# Side-chain replacements in a nanobody against kynurenine formamidase

The nanobody covered a patch of loops and neighboring helical residues on kynurenine formamidase (BNA7) from Scheffersomyces stipitis. This surface mixed charged side chains and accessible backbone with prolines and aromatic rings. All structures here were computed, so every effect on binding is a prediction rather than a measurement.

Target sequence: MSEKIVFYGKEQLQRIRIFNYSESNDKTLIVLHGGGWRDPRNSYNDFEDMANYILEEKKATNINIIGIDYRLSPFIKHPVHLIDVLTAFRYILENYKTGQLSIVGHSVGATLLLEILNYVEIIQTGLEQLETSEPSIEELQTLFDFISKNLTFKTMYFLDGIYDVRALLEEYPSYDFFVKSAFVSTVAIEEASQLSWKQHNEAFKIAVDKYEILHSLEDELLSLNQPKLFAKYLQDRKIECSFRTGNWGEHEQVYRSQAVSEHVLQNM

Starting nanobody: EVQLVESGGGLVQPGGSLRLSCAASGFTFDEYWMTWVRQAPGKGLEWVAVIEQDGEATDYVDSVKGRFTISRDNAKKSLYLQMNSLRAEDTAVYYCARYGSFREVTWFDYRGQGTLVTVSS

The two are predicted to dock like this:
Amino acid sequence: MSEKIVFYGKEQLQRIRIFNYSESNDKTLIVLHGGGWRDPRNSYNDFEDMANYILEEKKATNINIIGIDYRLSPFIKHPVHLIDVLTAFRYILENYKTGQLSIVGHSVGATLLLEILNYVEIIQTGLEQLETSEPSIEELQTLFDFISKNLTFKTMYFLDGIYDVRALLEEYPSYDFFVKSAFVSTVAIEEASQLSWKQHNEAFKIAVDKYEILHSLEDELLSLNQPKLFAKYLQDRKIECSFRTGNWGEHEQVYRSQAVSEHVLQNM
Amino acid sequence: EVQLVESGGGLVQPGGSLRLSCAASGFTFDEYWMTWVRQAPGKGLEWVAVIEQDGEATDYVDSVKGRFTISRDNAKKSLYLQMNSLRAEDTAVYYCARYGSFREVTWFDYRGQGTLVTVSS
Repeated sequence: MSEKIVFYGKEQLQRIRIFNYSESNDKTLIVLHGGGWRDPRNSYNDFEDMANYILEEKKATNINIIGIDYRLSPFIKHPVHLIDVLTAFRYILENYKTGQLSIVGHSVGATLLLEILNYVEIIQTGLEQLETSEPSIEELQTLFDFISKNLTFKTMYFLDGIYDVRALLEEYPSYDFFVKSAFVSTVAIEEASQLSWKQHNEAFKIAVDKYEILHSLEDELLSLNQPKLFAKYLQDRKIECSFRTGNWGEHEQVYRSQAVSEHVLQNM
Repeated sequence: EVQLVESGGGLVQPGGSLRLSCAASGFTFDEYWMTWVRQAPGKGLEWVAVIEQDGEATDYVDSVKGRFTISRDNAKKSLYLQMNSLRAEDTAVYYCARYGSFREVTWFDYRGQGTLVTVSS
């Protein structure tokens, strides 16, 4: 596996790791870490074991693996994490032949995947809450135009995710600490949660063929309430999804599980 | 074992300055974000400032922006807080702390004993 690091922006965490790459590969797996929007101990390197399982143990062919880092709170606030992720995708698609894309999001990484599905309203509303001049309106529109034209997914894997922040805080009031680090206000939290869960007659902004929800029964931080809420949300929209559980370790161990890595490999 | 030892607190009049220092040991200092937190009499902990591993990024609670500067010296395994234009509201015990995991119920996983800063006429 490679240690190659490439920067998609000027800041230290605006970077990707190329675990491997060949332009002849017809599939690319993107891995998106969690860590409560704030924990520098979490990075694209969380997925080293998954990449090693796929590339070295199973010797899978025709698959690229690329990890995305994004800027963390408190230095930045919502929706800047999501803007960074979309900027990373633009960079990847402009500079690499990816073939068919799939993505794994762990914890807050799964939150970001949910936000991608309705990214325009989420980013616009979030930026109104921030008093910032960057990105400019023109830069943002250019990014949105690129993403709407070019980004689709074969499979989204939501691993031990957070989907409904309001419900999370009702179940675990002490998690307010890390959630408040990522948002400028309670109003911003409410708006982001409502926009992610907004009921529409329209399709999501990003085409996705398959939705895979995975949750470890041994996760000490998150009950099954979160993935059940998300599965119901998809079912209410008449979107087929897979919902799987297993004994895959604690919250920071689940993405190291060979069973999880095998499921990801088999469903790309 | 992780040890963080603060120094530099004391009594100062409003508008004055103090520089807090923190000596770190028992961990690889340059691999961690570091933070200052404070506790005013009768109040809870308040986050003050944070600095990343190489010192390139910093952030502050709004009430101290423009007046306080966090810095670090990785070769000396030391963290600093320069406090200028001090106000009575800055009176607190100041703790040097190692930035914690997101699962912590506060800003840090380890802190020192603290150093008292009193801003009074």

Numbering runs sequentially along each chain and follows no antibody scheme. In the starting model, the nanobody's CDR3 lay along the target loop from G35 to R41 and reached target F177, F178 and L221, while CDR1 and CDR2 met the area around target P74 and F75. Each candidate was made from the working design, meaning the best one up to that point, and compared with it. All replacements were in the nanobody.

## E52S

The first candidate put serine in place of E52, a CDR2 glutamate that only grazed target F75. The replacement was predicted to be harmless but no real help, and the working design stayed as it was.

Serine rested against F75. Over in CDR3, binder S101 and F102 gained packing, while binder Y99 lost its contacts with target P40 and R41. These gains and losses may have offset each other.

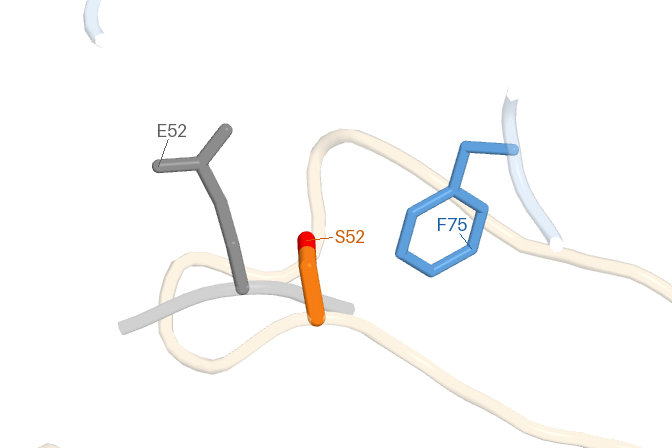
E52S beside target F75, with the old side chain in gray, the new one in orange and the target in blue. Each close-up shows one of several predicted models, with close polar atoms joined by dashes; some don't hold up in repeat predictions, and the text doesn't count them.

## E52W

The same glutamate, on the fringe of target F75, was next exchanged for a bulky tryptophan. This candidate was expected to bind about as well as the working design and was not kept.

The indole reached target Q12, L13 and F75, and binder D54 picked up a hydrogen bond to Q12. However, binder V50 came away from target P74, and binder S101 lost its hydrogen bond to target D39. Covering more surface apparently brought no net benefit.

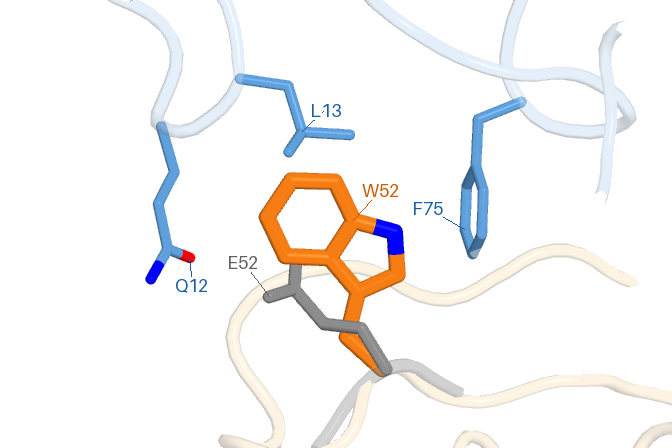
E52W with target Q12, L13 and F75.

## E52N

Asparagine offered a shorter, neutral amide in place of E52 and its marginal contact with target F75. The calculation favored it, and E52N entered the working design.

N52 settled against F75 with no other contacts gained or lost. Serine and tryptophan had also reached that ring, so touching it cannot explain the gain by itself. Asparagine may have differed by fitting there without disturbing the rest of the interface.

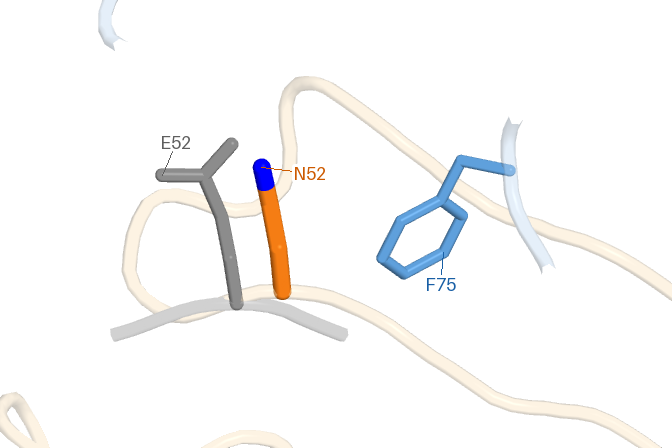
E52N next to target F75.

## W107F

In CDR3, W107 lay against F177 on a helical part of the target, and this candidate reduced it to phenylalanine. It was predicted to bind far worse, so tryptophan was retained.

The nanobody could no longer be placed reliably on the target, leaving no new contacts to interpret. A plausible reading is that an aromatic ring alone was insufficient, and that the size or shape of the indole mattered for meeting F177 or supporting CDR3.

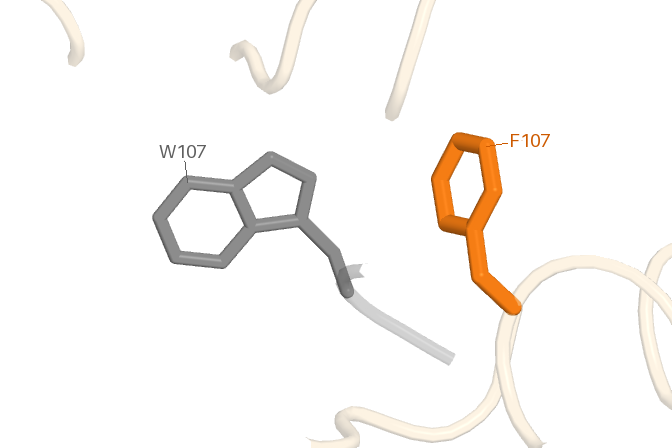
W107F with the previous binder superimposed on the new pose, where no target residue is near enough to be drawn.

## D59M/S101Y/F102R

Three replacements came together here. In CDR2, D59 touched target F75, and in CDR3, S101 hydrogen-bonded to target D39. Binder F102 nestled among target G35, G36, R38, D39, F178 and L221, with its backbone also bonding to D39. The combination was strongly disfavored by the calculation and was dropped.

No trustworthy binding arrangement emerged. Tyrosine may have been too large for the serine's place, arginine may have brought unwelcome charge near target R38, or the loss of the aspartate may have mattered. The damage could not be assigned to any one replacement.

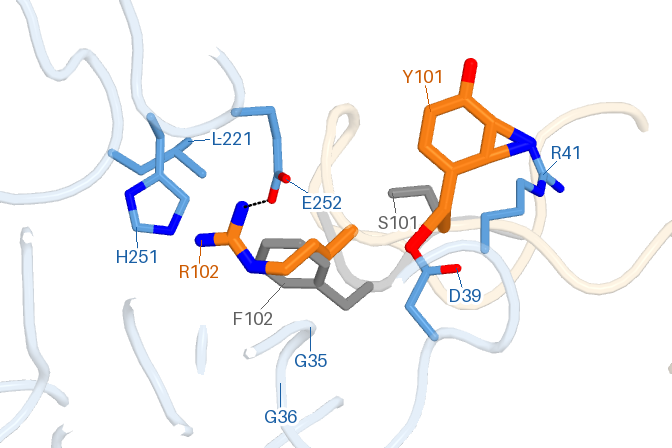
F102R and S101Y with target G35, G36, D39, R41, L221, H251 and E252.

## Y32W/F102M/T106M

This candidate changed Y32 in CDR1, which skimmed target R41, and T106 in CDR3, which lightly touched target R38 and F177. It also put methionine at F102, between the target's G35 loop, F178 and L221. Predicted affinity was essentially unchanged, and none of the three was carried forward.

W32 leaned on R41, while M106 remained peripheral. M102 gave up the loop contacts for a hydrophobic group of target residues, I162, F178, L221 and L222. Target D39 lost its hydrogen bond with binder S101 but formed a salt bridge with binder R103. In this combination, at least, position 102 did not seem to need an aromatic ring.

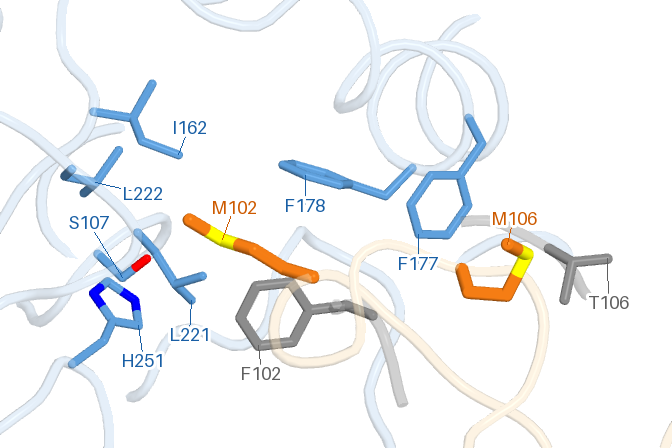
F102M and T106M with target S107, I162, F177, F178, L221, L222 and H251.

## T58M/F102T/T106V

Here threonine replaced F102, whose ring lay against the target's G35 loop, F178 and L221. Two lightly engaged threonines changed with it: T58 in CDR2, near target F75, and T106, near target R38 and F177. The result was expected to be a stronger binder, and all three replacements joined the working design.

T102 hydrogen-bonded to R38 and to the backbone of G35, while keeping the backbone bond to D39 and the contact with F178. M58 and V106 hardly met the target. Elsewhere, binder D59 reached target P74, binder Y99 bonded to the backbone of target R38, and binder R103 paired with target E250. A small hydroxyl side chain plausibly suited this polar loop, although no candidate separated F102T from its companions.

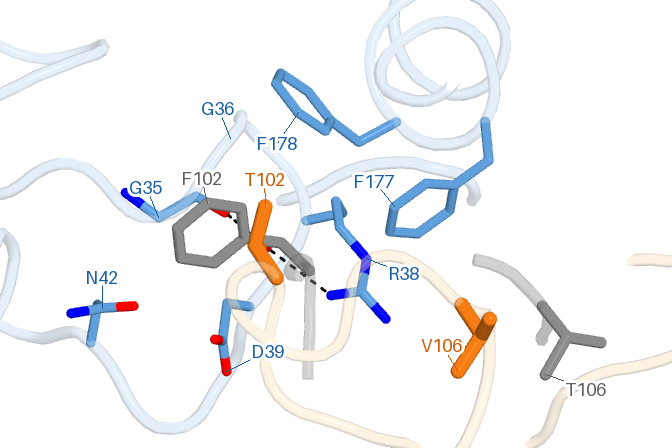
F102T and T106V with target G35, G36, R38, D39, N42, F177 and F178.

## V105F

V105 in CDR3 sat against the helical target residues S174, Y175 and F177, and this candidate enlarged it to phenylalanine. That was expected to reduce affinity, so the working design did not change.

The ring left S174, kept Y175 and F177, and extended to target F178 and L221. Meanwhile, binder Y99, G100 and S101 lost hydrogen bonds to target R38 or D39, though new backbone bonds formed to target D39 and R41. Accommodating a rigid ring may have pushed CDR3 into a less suitable fit along that loop.

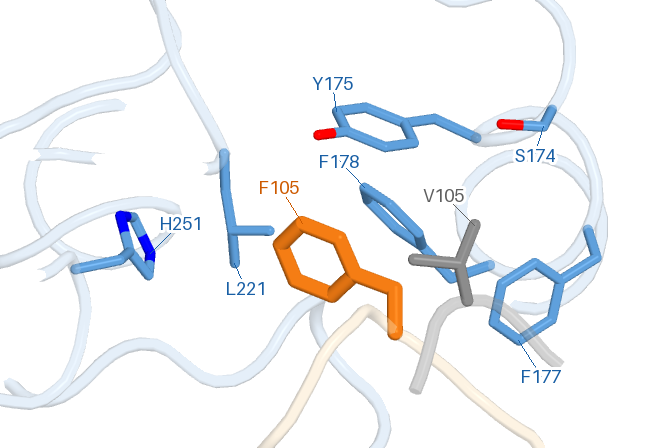
V105F among target S174, Y175, F177, F178, L221 and H251.

## V105L

Leucine was then tried in place of the same valine, which still touched target S174, Y175 and F177. This candidate was predicted to bind better and became the working design.

L105 lay against Y175 and F177, and binder W107 gained a contact with target S181. Like phenylalanine, leucine let go of S174, but it left the CDR3 hydrogen bonds intact. Its flexible, moderately larger side chain probably filled the space beside the aromatic rings without displacing the loop.

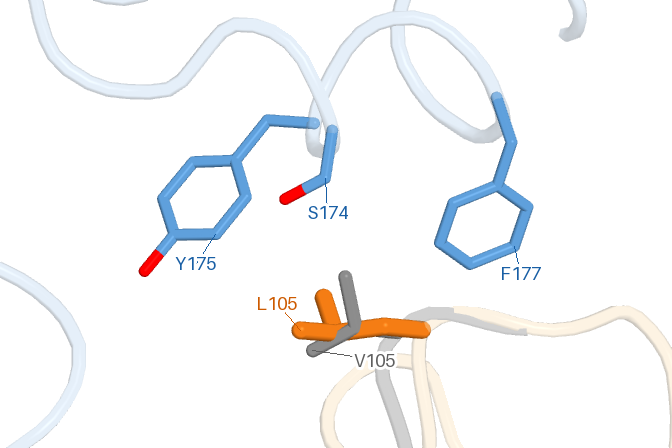
V105L with target S174, Y175 and F177.

## W33M

W33 in CDR1 spanned two target loops, touching P40 on one and L72 and F75 on the other. Replacing it with methionine was predicted to be very harmful, and the tryptophan stayed.

The model gave no dependable position for this nanobody. Methionine is hydrophobic too, but its thin, flexible chain presumably could not stand in for a broad, flat ring resting on both loops.

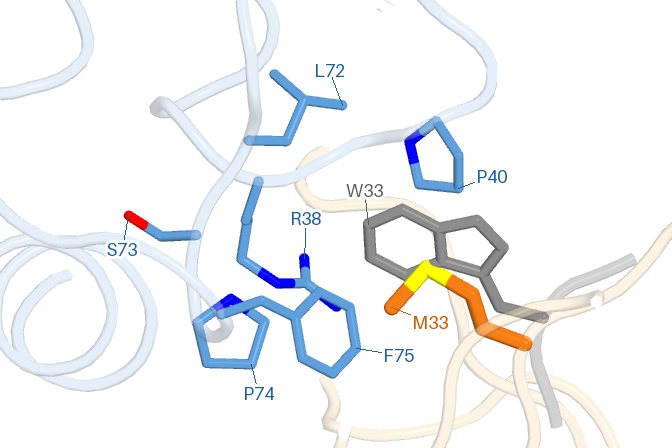
W33M with target R38, P40, L72, S73, P74 and F75.

## Y99S

Serine replaced Y99 in CDR3. The tyrosine lay over target R38 and P40, hydrogen-bonded to both the side chain and backbone of R38, and used its own backbone to bond to target R41. A much weaker binder was expected from this change, which was discarded.

The complex was too uncertain for its contacts to be read. Serine retained a hydroxyl, but likely lacked both the reach to deliver it to R38 and the surface to cover P40.

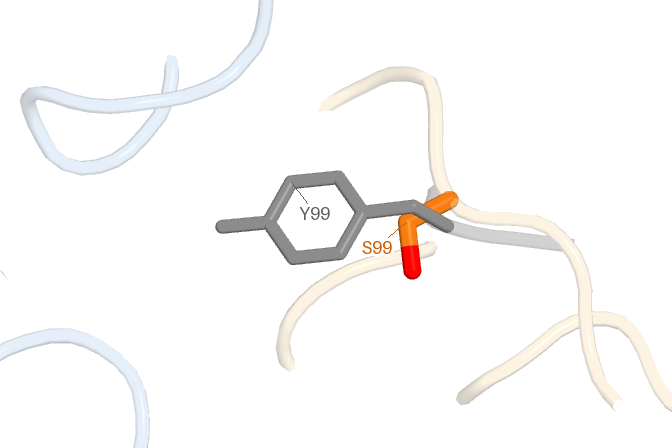
Y99S with the previous binder overlaid on the new pose, with no target residue close enough to show.

## Y99W

Tryptophan was the next replacement for Y99, with its ring against target R38 and P40 and its hydrogen bonds to R38 and R41. The calculation disfavored it, though less severely than serine, and tyrosine was kept.

W99 preserved most of those interactions and added target P74, but lost the hydrogen bond to the R38 side chain. Binder Y32 also parted from target R41, and binder W107 from target S181. Together, the two variants suggested that this site rewarded a ring carrying a well-placed hydroxyl.

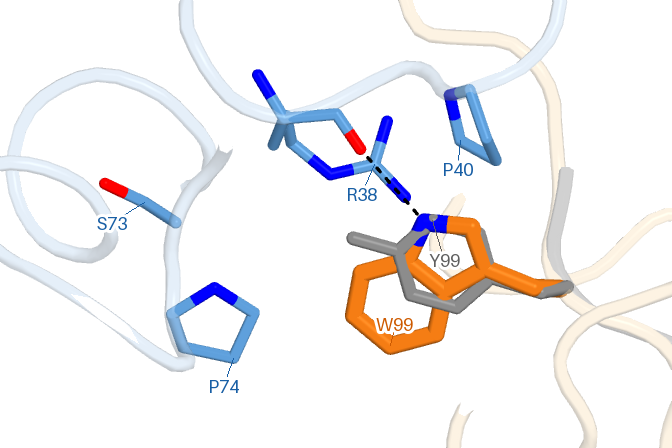
Y99W with target R38, P40, S73 and P74.

## D59I

D59 in CDR2 rested against target P74 and F75, and this candidate swapped it for the hydrophobic isoleucine. The replacement was expected to reduce affinity sharply and was not adopted.

I59 touched the same residues, but binder V50 lost its hold on both, while binder Y32 and T102 gained contacts along the target's G35 to R41 loop. The branched side chain may have crowded V50 away, although the contacts did not fully explain so large a loss.

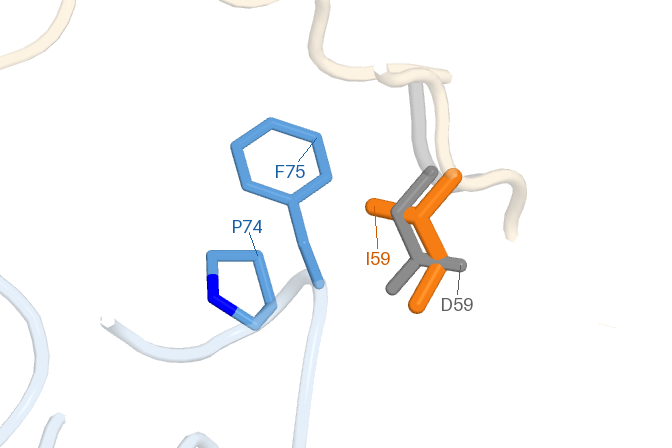
D59I beside target P74 and F75.

## Y32Q/V50F/G100Y

This candidate altered all three CDRs. Y32 lay against target R41, V50 touched target P74 and F75, and the backbone of G100 hydrogen-bonded to target R38. It was predicted to bind far worse, leaving the working design unchanged.

No credible bound arrangement was obtained. Rings at positions 50 and 100 may have overfilled tight spaces, losing glycine may have restricted the CDR3 backbone, and glutamine may have covered R41 less well. These possibilities could not be separated.

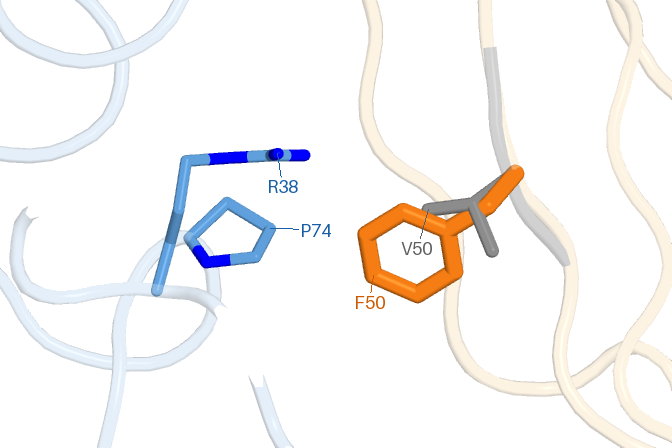
V50F near target R38 and P74, with the previous binder superimposed on the new pose.

## The design with E52N/T58M/F102T/V105L/T106V

The best design overall carried these five replacements. It was predicted to bind far better than the starting nanobody, and its interface was modeled with confidence.

Final sequence: EVQLVESGGGLVQPGGSLRLSCAASGFTFDEYWMTWVRQAPGKGLEWVAVINQDGEAMDYVDSVKGRFTISRDNAKKSLYLQMNSLRAEDTAVYYCARYGSTRELVWFDYRGQGTLVTVSS

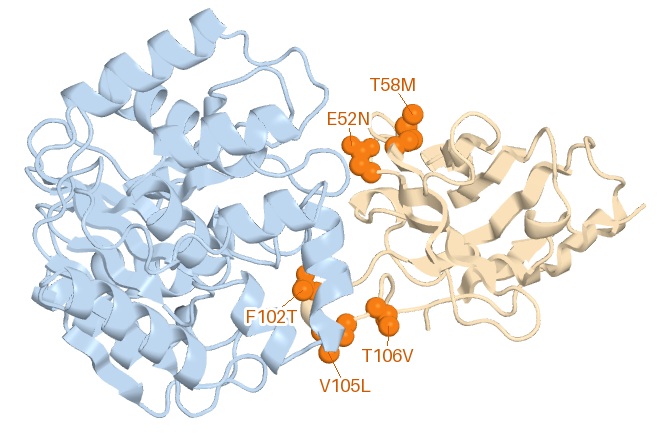
The whole final complex, with the target in pale blue, the binder in pale orange and the side chains that differ from the start as orange spheres.

Along the target's G35 to R41 loop, the predictions favored well-placed hydrogen bonds from CDR3: tyrosine at 99, followed by the small G100, S101 and T102. Support for those three came only from grouped replacements. Binder D109 added a salt bridge to target R41 but was never varied.

Around target P74 and F75, the favored binder had a broad tryptophan at 33, a neutral asparagine at 52 and an aspartate at 59 beside the compact V50. Against the helical surface bearing target Y175 and F177, the calculation preferred leucine at 105 and tryptophan at 107.

The predictions argued against shrinking binder W33, Y99 or W107, and against tryptophan at 99, phenylalanine at 105 or isoleucine at 59. Added bulk or hydrophobicity was no advantage in itself, and the favored designs improved local fit while preserving the hydrogen bonds to target R38 and D39.